# Refining a nanobody against ATP synthase subunit epsilon

The target, bacterial F0F1 ATP synthase subunit epsilon: MSHAKAANLHLTFSTPAGSVFDDRVEAVFCKALDGHMALYKGHAPLLSVLSKGLLRLMLPGKDEPVIYETHEGILSVRPHKVKIFSTHAVLFDEDTVTDPHPSTYVW

The starting nanobody (VHH): QVQLQESGGGLVQAGGSLRLSCAASGGISSYTLFAWFRQAPGKAREFAAGILEGFGFTDYEDSVKGRFTISRDNAKNTMYLQMNSLKPEDTAVYYCAATSLGNLQPYLQEGGYDYWGKGTQVTVSS

The predicted pose of the binder on its target:
Amino acid sequence: MSHAKAANLHLTFSTPAGSVFDDRVEAVFCKALDGHMALYKGHAPLLSVLSKGLLRLMLPGKDEPVIYETHEGILSVRPHKVKIFSTHAVLFDEDTVTDPHPSTYVW
Amino acid sequence: QVQLQESGGGLVQAGGSLRLSCAASGGISSYTLFAWFRQAPGKAREFAAGILEGFGFTDYEDSVKGRFTISRDNAKNTMYLQMNSLKPEDTAVYYCAATSLGNLQPYLQEGGYDYWGKGTQVTVSS
């Protein structure tokens, strides 16, 4: 049974105002130009335009995602690292969400 | 439709510095991704650094991180690579590359770039 010394995916998420998130994640769910993406460890390297929308972070050991509203940005993916730059980001308040648990979003 | 011209290569002693320039012309936009690749003798061309200025995005290969700095002067449509603390292992032909960032770009691979300069030689002597 492998230990989570590193959840094998690290996310750095920044805006011009500074760092928003910089830690290990199990998965990143976001909207790219042509649709939604789910990013896990081992994804081949790519760079894409991030569309305005919700960024959902699945954290190690937690059942609820951390969710940000983002503007347009850039998504950089490597097998063990994701970098996201967006022009603006705010933490999405779950009390204002009309949708249920993230499992209802289509990938 | 994008033309790229490198300059600034040469011979330098280990521990020294060089600044490479890449002048760009043609269809440049805020979505134009620029990169430096390098090719050591007998090796494949490898990503060194990339920049997408409009979003404050830069990325570096681990072997050059902290020593190389990529930057862009939008007024001159020129990209730079400042190379400090050079090592003999940095000896290579350095290529400027560009592409329009679209959907799902494999930016760490030479196949992800549409436009290339002719390269400039950097030689680091011990």
């Amino acid at each position: 049974m492998s230990h989570a010394k590193a959840a094998n995916l690290h996310l750095t998420f920044s805006t011009p105002a500074g760092s928003v998130f910089d830690d290990r994640v199990e998965a990143v769910f976001c909207k790219a130009l042509d649709g939604h993406m789910a990013l896990y460890k081992g994804h081949a390297p790519l760079l894409s335009v991030l569309s305005k929308g919700l960024l959902r972070l699945m954290l190690p050991g937690k059942d609820e995602p951390v969710i940000y509203e983002t503007h347009e940005g850039i998504l950089s993916v490597r097998p063990h690292k994701v970098k996201i730059f967006s022009t603006h980001a705010v933490l999405f308040d779950e009390d204002t969400v009309t949708d249920p648990h993230p499992s209802t979003y289509v990938w | 439709q994008v033309q790229l011209q490198e300059s600034g290569g040469g011979l330098v002693q280990a521990g020294g510095s060089l600044r490479l320039s890449c002048a760009a012309s043609g269809g440049i936009s805020s979505y134009t991704l620029f990169a430096w690749f390098r090719q050591a003798p007998g090796k494949a061309r490898e990503f060194a650094a990339g920049i997408l200025e409009g979003f404050g995005f830069t990325d570096y290969e681990d072997s050059v991180k902290g020593r190389f700095t990529i930057s862009r002067d939008n007024a001159k449509n020129t990209m730079y690579l400042q190379m400090n603390s050079l090592k003999p292992e940095d000896t290579a032909v350095y290529y400027c590359a560009a592409t329009s960032l679209g959907n799902l770009q494999p930016y760490l691979q030479e196949g992800g770039y549409d436009y290339w300069g002719k390269g400039t030689q950097v030689t680091v002597s011990s």

Residues are numbered sequentially along each chain, without an antibody numbering scheme. Every structure and every shift in binding described here comes from computation, not experiment.

The nanobody starts on a largely hydrophobic surface formed by target strand residues L46 to V49, G73 and I74. Polar S76 and charged R78 lie alongside, and the target's loops contribute L33, D34 and P45. The binder's CDR3 runs along the L47 strand, CDR2 reaches from I74 to R78, and CDR1 touches L47 and V49. Each round makes one change to the best design so far.

## Round 1: L101E

Binder L101, in CDR3, packs against target L47, S48 and V49. Replacing it with glutamate is disfavored by the calculation. No reliable pose emerges, probably because a charge is costly to bury on this nonpolar patch.

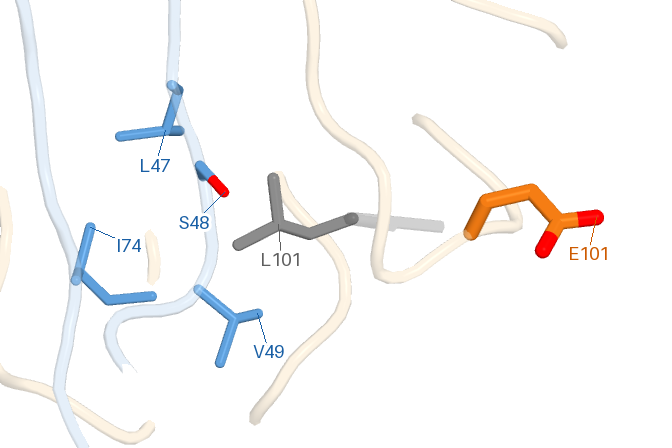
L101E overlaid on the earlier pose near target L47, S48, V49 and I74, with the old side chain gray, the new one orange and target residues blue. Each close-up shows one of several predicted models, with close polar atoms joined by dashes; the text counts only contacts that most of the models share.

## Round 2: N103R

CDR3 residue N103 rests on target L33 and D34 and hydrogen-bonds to D34. With arginine here, the modelled interaction is about as strong as before. R103 only grazes target L33 and L47 and forms no salt bridge with D34. Asparagine stays.

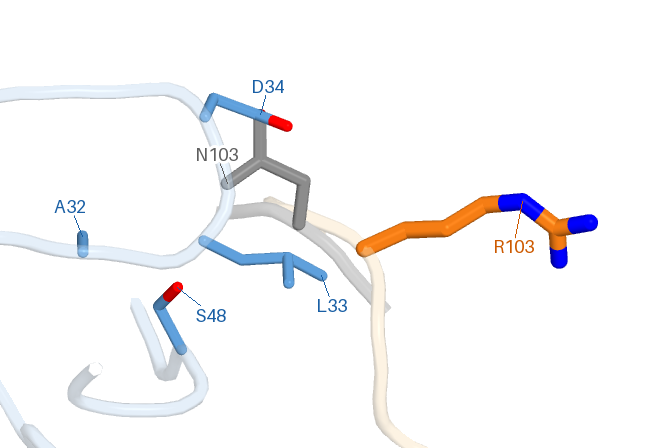
N103R beside target A32, L33, D34 and S48.

## Round 3: L101F

Phenylalanine now replaces the binder leucine lying on target L47, S48 and V49. The change is predicted to destabilize the complex, and the binder's placement becomes uncertain. Hydrophobicity alone seems insufficient: the ring may be too bulky.

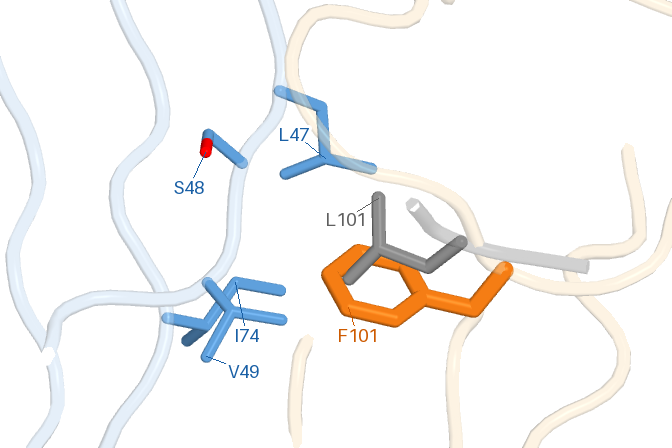
L101F with target L47, S48, V49 and I74.

## Round 4: N103G

Glycine removes the binder side chain that hydrogen-bonds to target D34. The calculation is essentially indifferent, so N103 remains. G103 just brushes target L33, D34, L47 and S48. Together with round 2, this suggests the hydrogen bond contributes little.

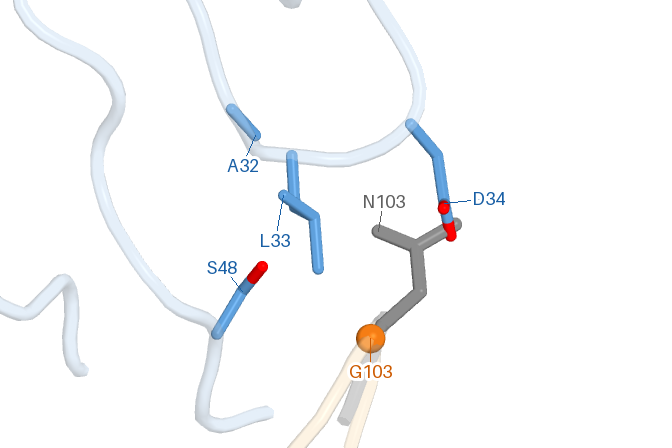
N103G near target A32, L33, D34 and S48.

## Round 5: P106K

P106 in CDR3, only lightly touching target P45 and L46, becomes lysine. The modelled interface deteriorates, with no dependable pose. Such faint contacts hardly explain this; the proline may instead hold the loop in shape.

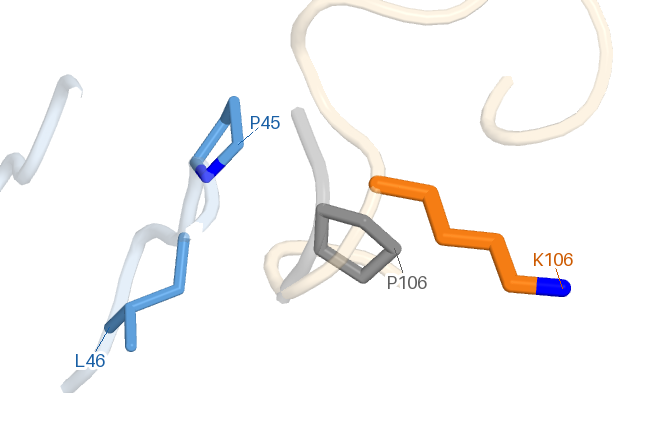
P106K next to target P45 and L46.

## Round 6: D59L

In CDR2, D59 forms a salt bridge with target R78. Substituting leucine weakens the modelled interaction and leaves the pose unresolved. Leucine is similar in size but cannot pair with arginine, the likely source of the loss.

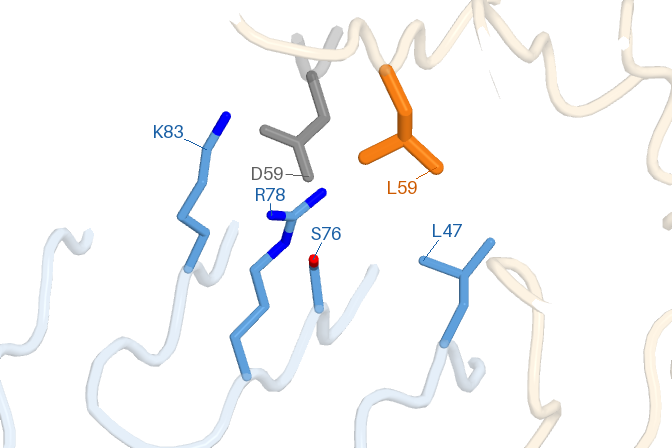
D59L among target L47, S76, R78 and K83.

## Round 7: Y31W

CDR1 residue Y31, which packs on target V49, is enlarged to tryptophan. The modelled interface holds roughly steady. W31 lies on the same valine, so the larger ring apparently adds nothing, and tyrosine is retained.

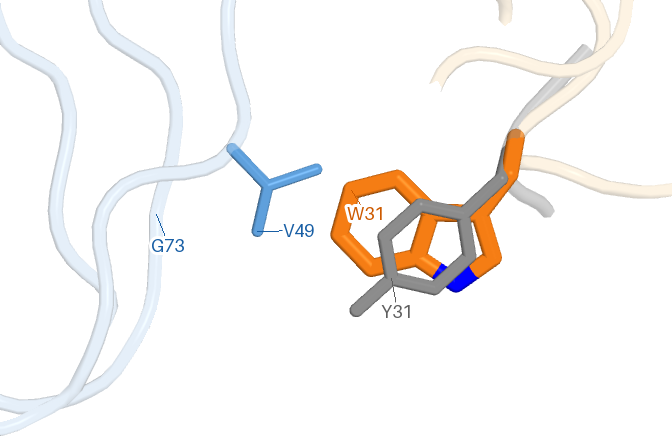
Y31W with target V49 and G73.

## Round 8: G102S

Serine replaces CDR3's G102, which skims target L33, S48 and V49. Predicted stability hardly moves. S102 grazes only target L33, and binder Q105 stops packing on target L47. A small side chain seems tolerated without benefit, and the change is not kept.

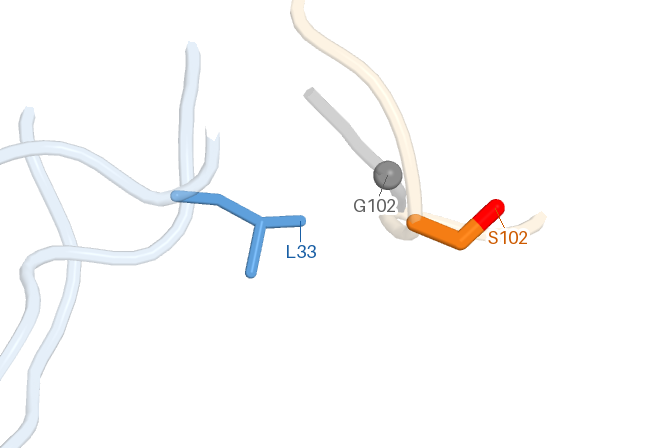
G102S beside target L33.

## Round 9: F55R

F55 in CDR2 covers target G73 and I74. Arginine in its place is disfavored by the calculation, which finds no convincing pose. A flexible, charged chain is probably a poor substitute for a flat ring on this nonpolar surface.

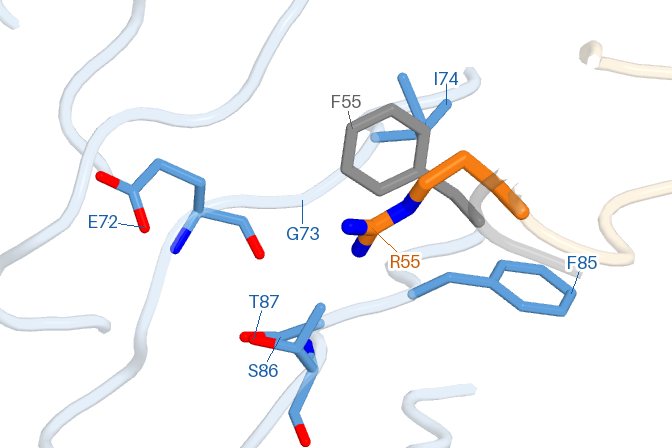
F55R overlaid on the earlier pose, near target E72, G73, I74 and F85.

## Round 10: Y107L

CDR3 residue Y107 packs on target L46 and L47 and hydrogen-bonds to S76. When it becomes leucine, the modelled interface improves greatly, making this the best design so far.

The pose shifts. L107 packs on target L47 and S48 and forms a backbone-to-backbone hydrogen bond with L47. Binder Y31 now reaches target F85 and T87, and framework F47 meets target L47. Meanwhile, binder L33 and L101 leave target L47, and binder F55 leaves I74. The smaller side chain probably lets the nanobody settle into a better overall fit, outweighing the lost bond to S76.

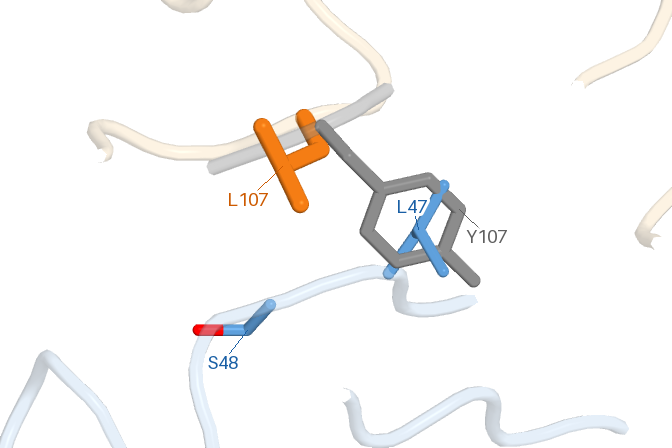
Y107L at target L47 and S48, with the old binder overlaid on the new pose.

## Round 11: D59E

In the shifted pose, binder D59 packs on target L47 and S76, hydrogen-bonds to S76 and pairs with R78. Lengthening it to glutamate is predicted to destabilize the complex. E59 keeps both polar links and adds a salt bridge with target K83, but loses the packing. Aspartate's short reach thus appears to matter alongside its charge.

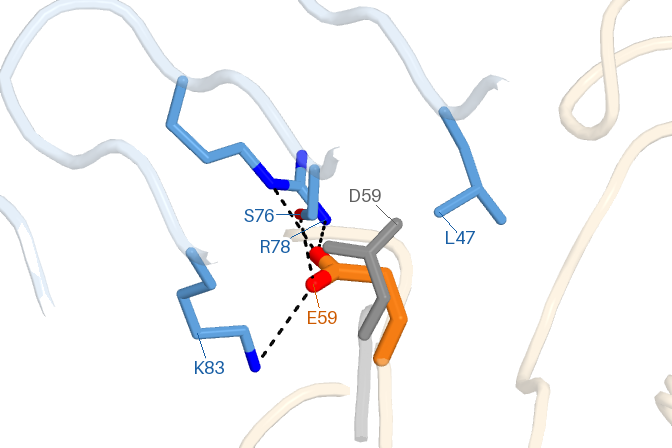
D59E with target L47, S76, R78 and K83.

## Round 12: F57Y

CDR2's F57 nestles among target L47, I74, S76, K83, I84 and F85. Tyrosine adds just a hydroxyl, and the modelled interaction gets much weaker. Y57 packs only on I74, while binder Y31 loses target F85 and binder D59 loses target L47. The snug site probably has no room for the polar group.

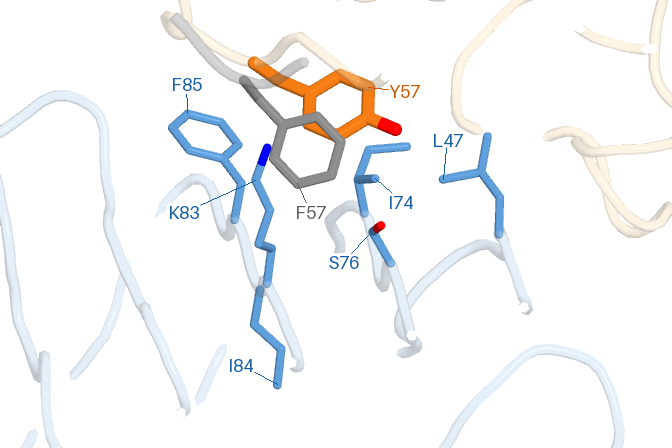
F57Y amid target L47, I74, S76, K83, I84 and F85.

## Round 13: Y113L

Y113, late in CDR3, makes only glancing contact with target L47. Leucine here is strongly disfavored by the calculation, and no trustworthy pose results. Target contacts do not account for this, though the tyrosine may support CDR3 from within.

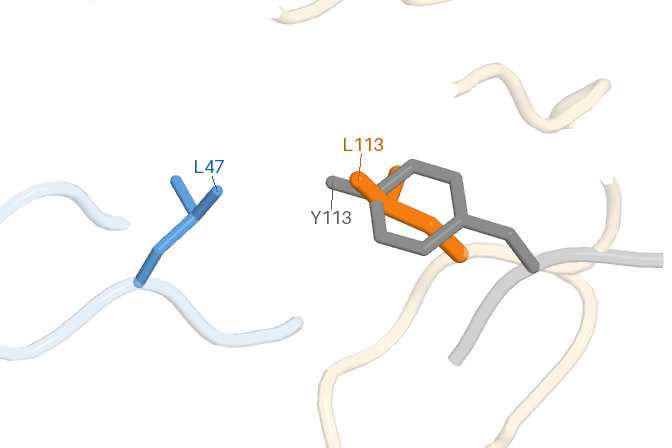
Y113L near target L47.

## Round 14: L101I

Binder L101, now packed on target I74, changes to its isomer isoleucine. The modelled interface deteriorates. I101 merely brushes target V49, G73 and I74, and binder D59 loses its packing on target L47. With glutamate and phenylalanine also disfavored in the earlier pose, this position seems to need leucine's particular shape.

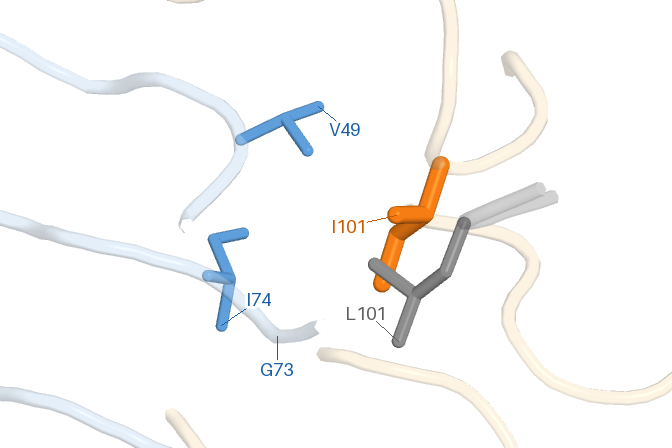
I101 and the original L101 with target V49, G73 and I74.

## Round 15: T58Q

T58 in CDR2 hydrogen-bonds through its backbone to target K83. With glutamine, the modelled interaction gets weaker. That bond survives and binder D59 gains a salt bridge with K83, but D59 comes off target L47 and binder Y31 off target F85. As in round 11, an extra charge pair apparently cannot repay lost packing.

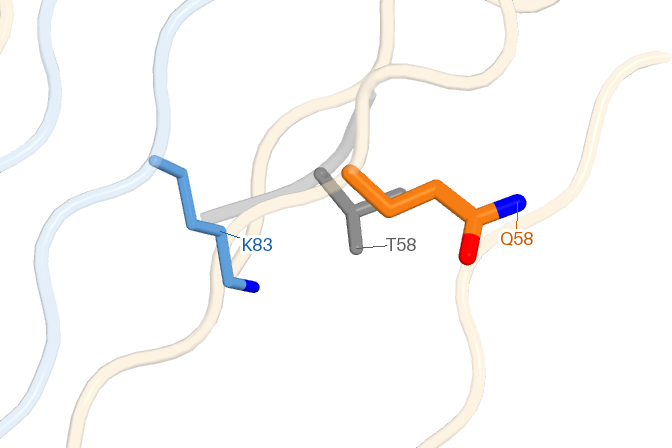
T58Q beside target K83.

## Round 16: L104S

CDR3's L104, which since the shift only grazes target L33 and V49, becomes serine. This is predicted to stabilize the complex and joins Y107L in the best design so far. S104 faintly touches target L33, so no new contact explains the gain. A small polar residue may simply suit a position where leucine is poorly buried.

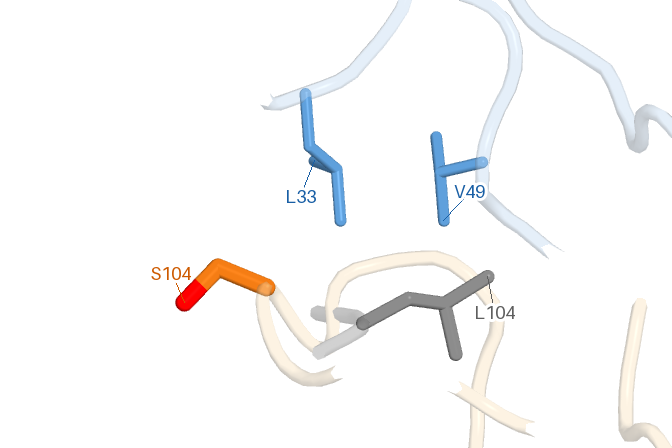
L104S with target L33 and V49.

## Round 17: L107Y

Binder L107, packed on target L47 and S48 and backbone-bonded to L47, reverts to tyrosine. The modelled interface deteriorates sharply. The pose shifts, with Y107 again on target L46 and L47 and hydrogen-bonded to S76. Binder Y31 returns from target F85 and T87 to V49, binder L33 moves from target I74 to L47, and binder L52 regains I74. This reversal supports the idea that position 107 selects the pose.

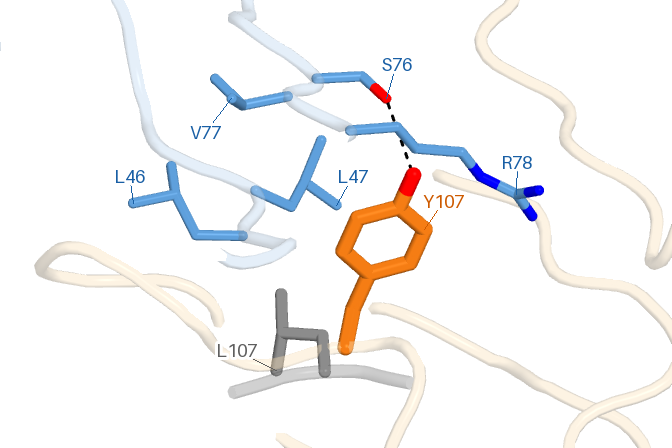
L107Y near target L46, L47, S76 and R78, with the old binder overlaid on the new pose.

## Round 18: L108P

L108 in CDR3 lies across target P45, L46 and L47. Proline here is predicted to destabilize the complex severely, and no credible pose is found. It likely sacrifices hydrophobic contact while constraining the backbone next to binder L107.

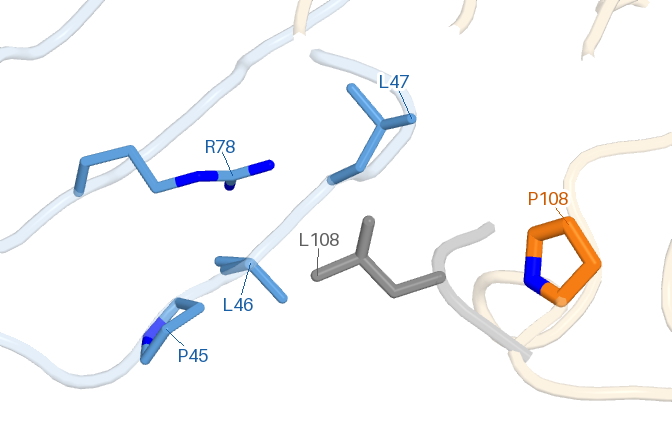
L108P overlaid on the earlier pose at target P45, L46, L47 and R78.

## Round 19: Y31R

Binder Y31, currently against target F85 and T87, becomes arginine. The calculation favors the change, and it is kept. R31 trades that packing for a salt bridge with target E72, and binder L101 gains contact with target V49. Tryptophan was neutral here in the earlier pose; the benefit now plausibly comes from complementing an acidic loop residue.

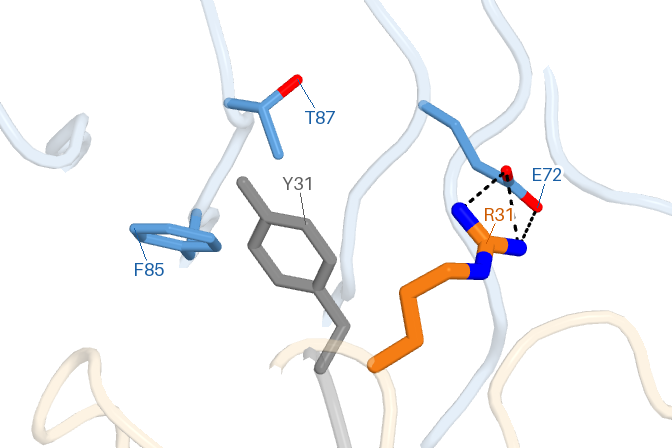
Y31R with target E72, F85 and T87.

## The resulting design

The best design overall carries Y31R, L104S and Y107L. Its interface is modelled with confidence, and it is predicted to bind far better than the starting nanobody.

Final sequence: QVQLQESGGGLVQAGGSLRLSCAASGGISSRTLFAWFRQAPGKAREFAAGILEGFGFTDYEDSVKGRFTISRDNAKNTMYLQMNSLKPEDTAVYYCAATSLGNSQPLLQEGGYDYWGKGTQVTVSS

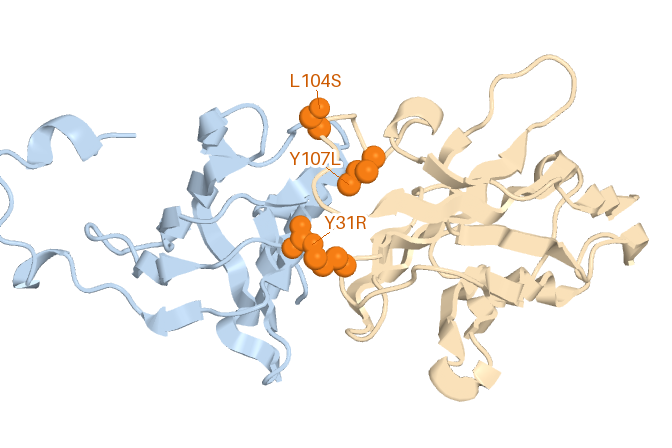
The final complex, with the target pale blue, the binder pale orange and side chains that differ from the start as orange spheres.

## What this target wants from a binder

The predictions favor closely fitted nonpolar side chains over target L47, V49, I74 and F85. In the binder, that means leucine at 107, backbone-bonded to target L47, leucine at 108 over P45 to L47, and leucine at 101 on V49 and I74. Phenylalanine suits 57, against L47, I74, K83 and F85, and 55, which ends up on P16 and F85.

Around this core, they favor well-placed charges: binder D59 for target S76 and R78, and binder R31 for target E72. Serine is preferred to leucine at binder position 104, while 102 and 103 tolerated the changes tried in the starting pose.

The calculations argue against tyrosine at 107, charged or polar groups in the hydrophobic core, and salt bridges gained at the expense of packing. They also favor keeping binder T58, P106 and Y113, whose importance is greater than their direct contacts suggest.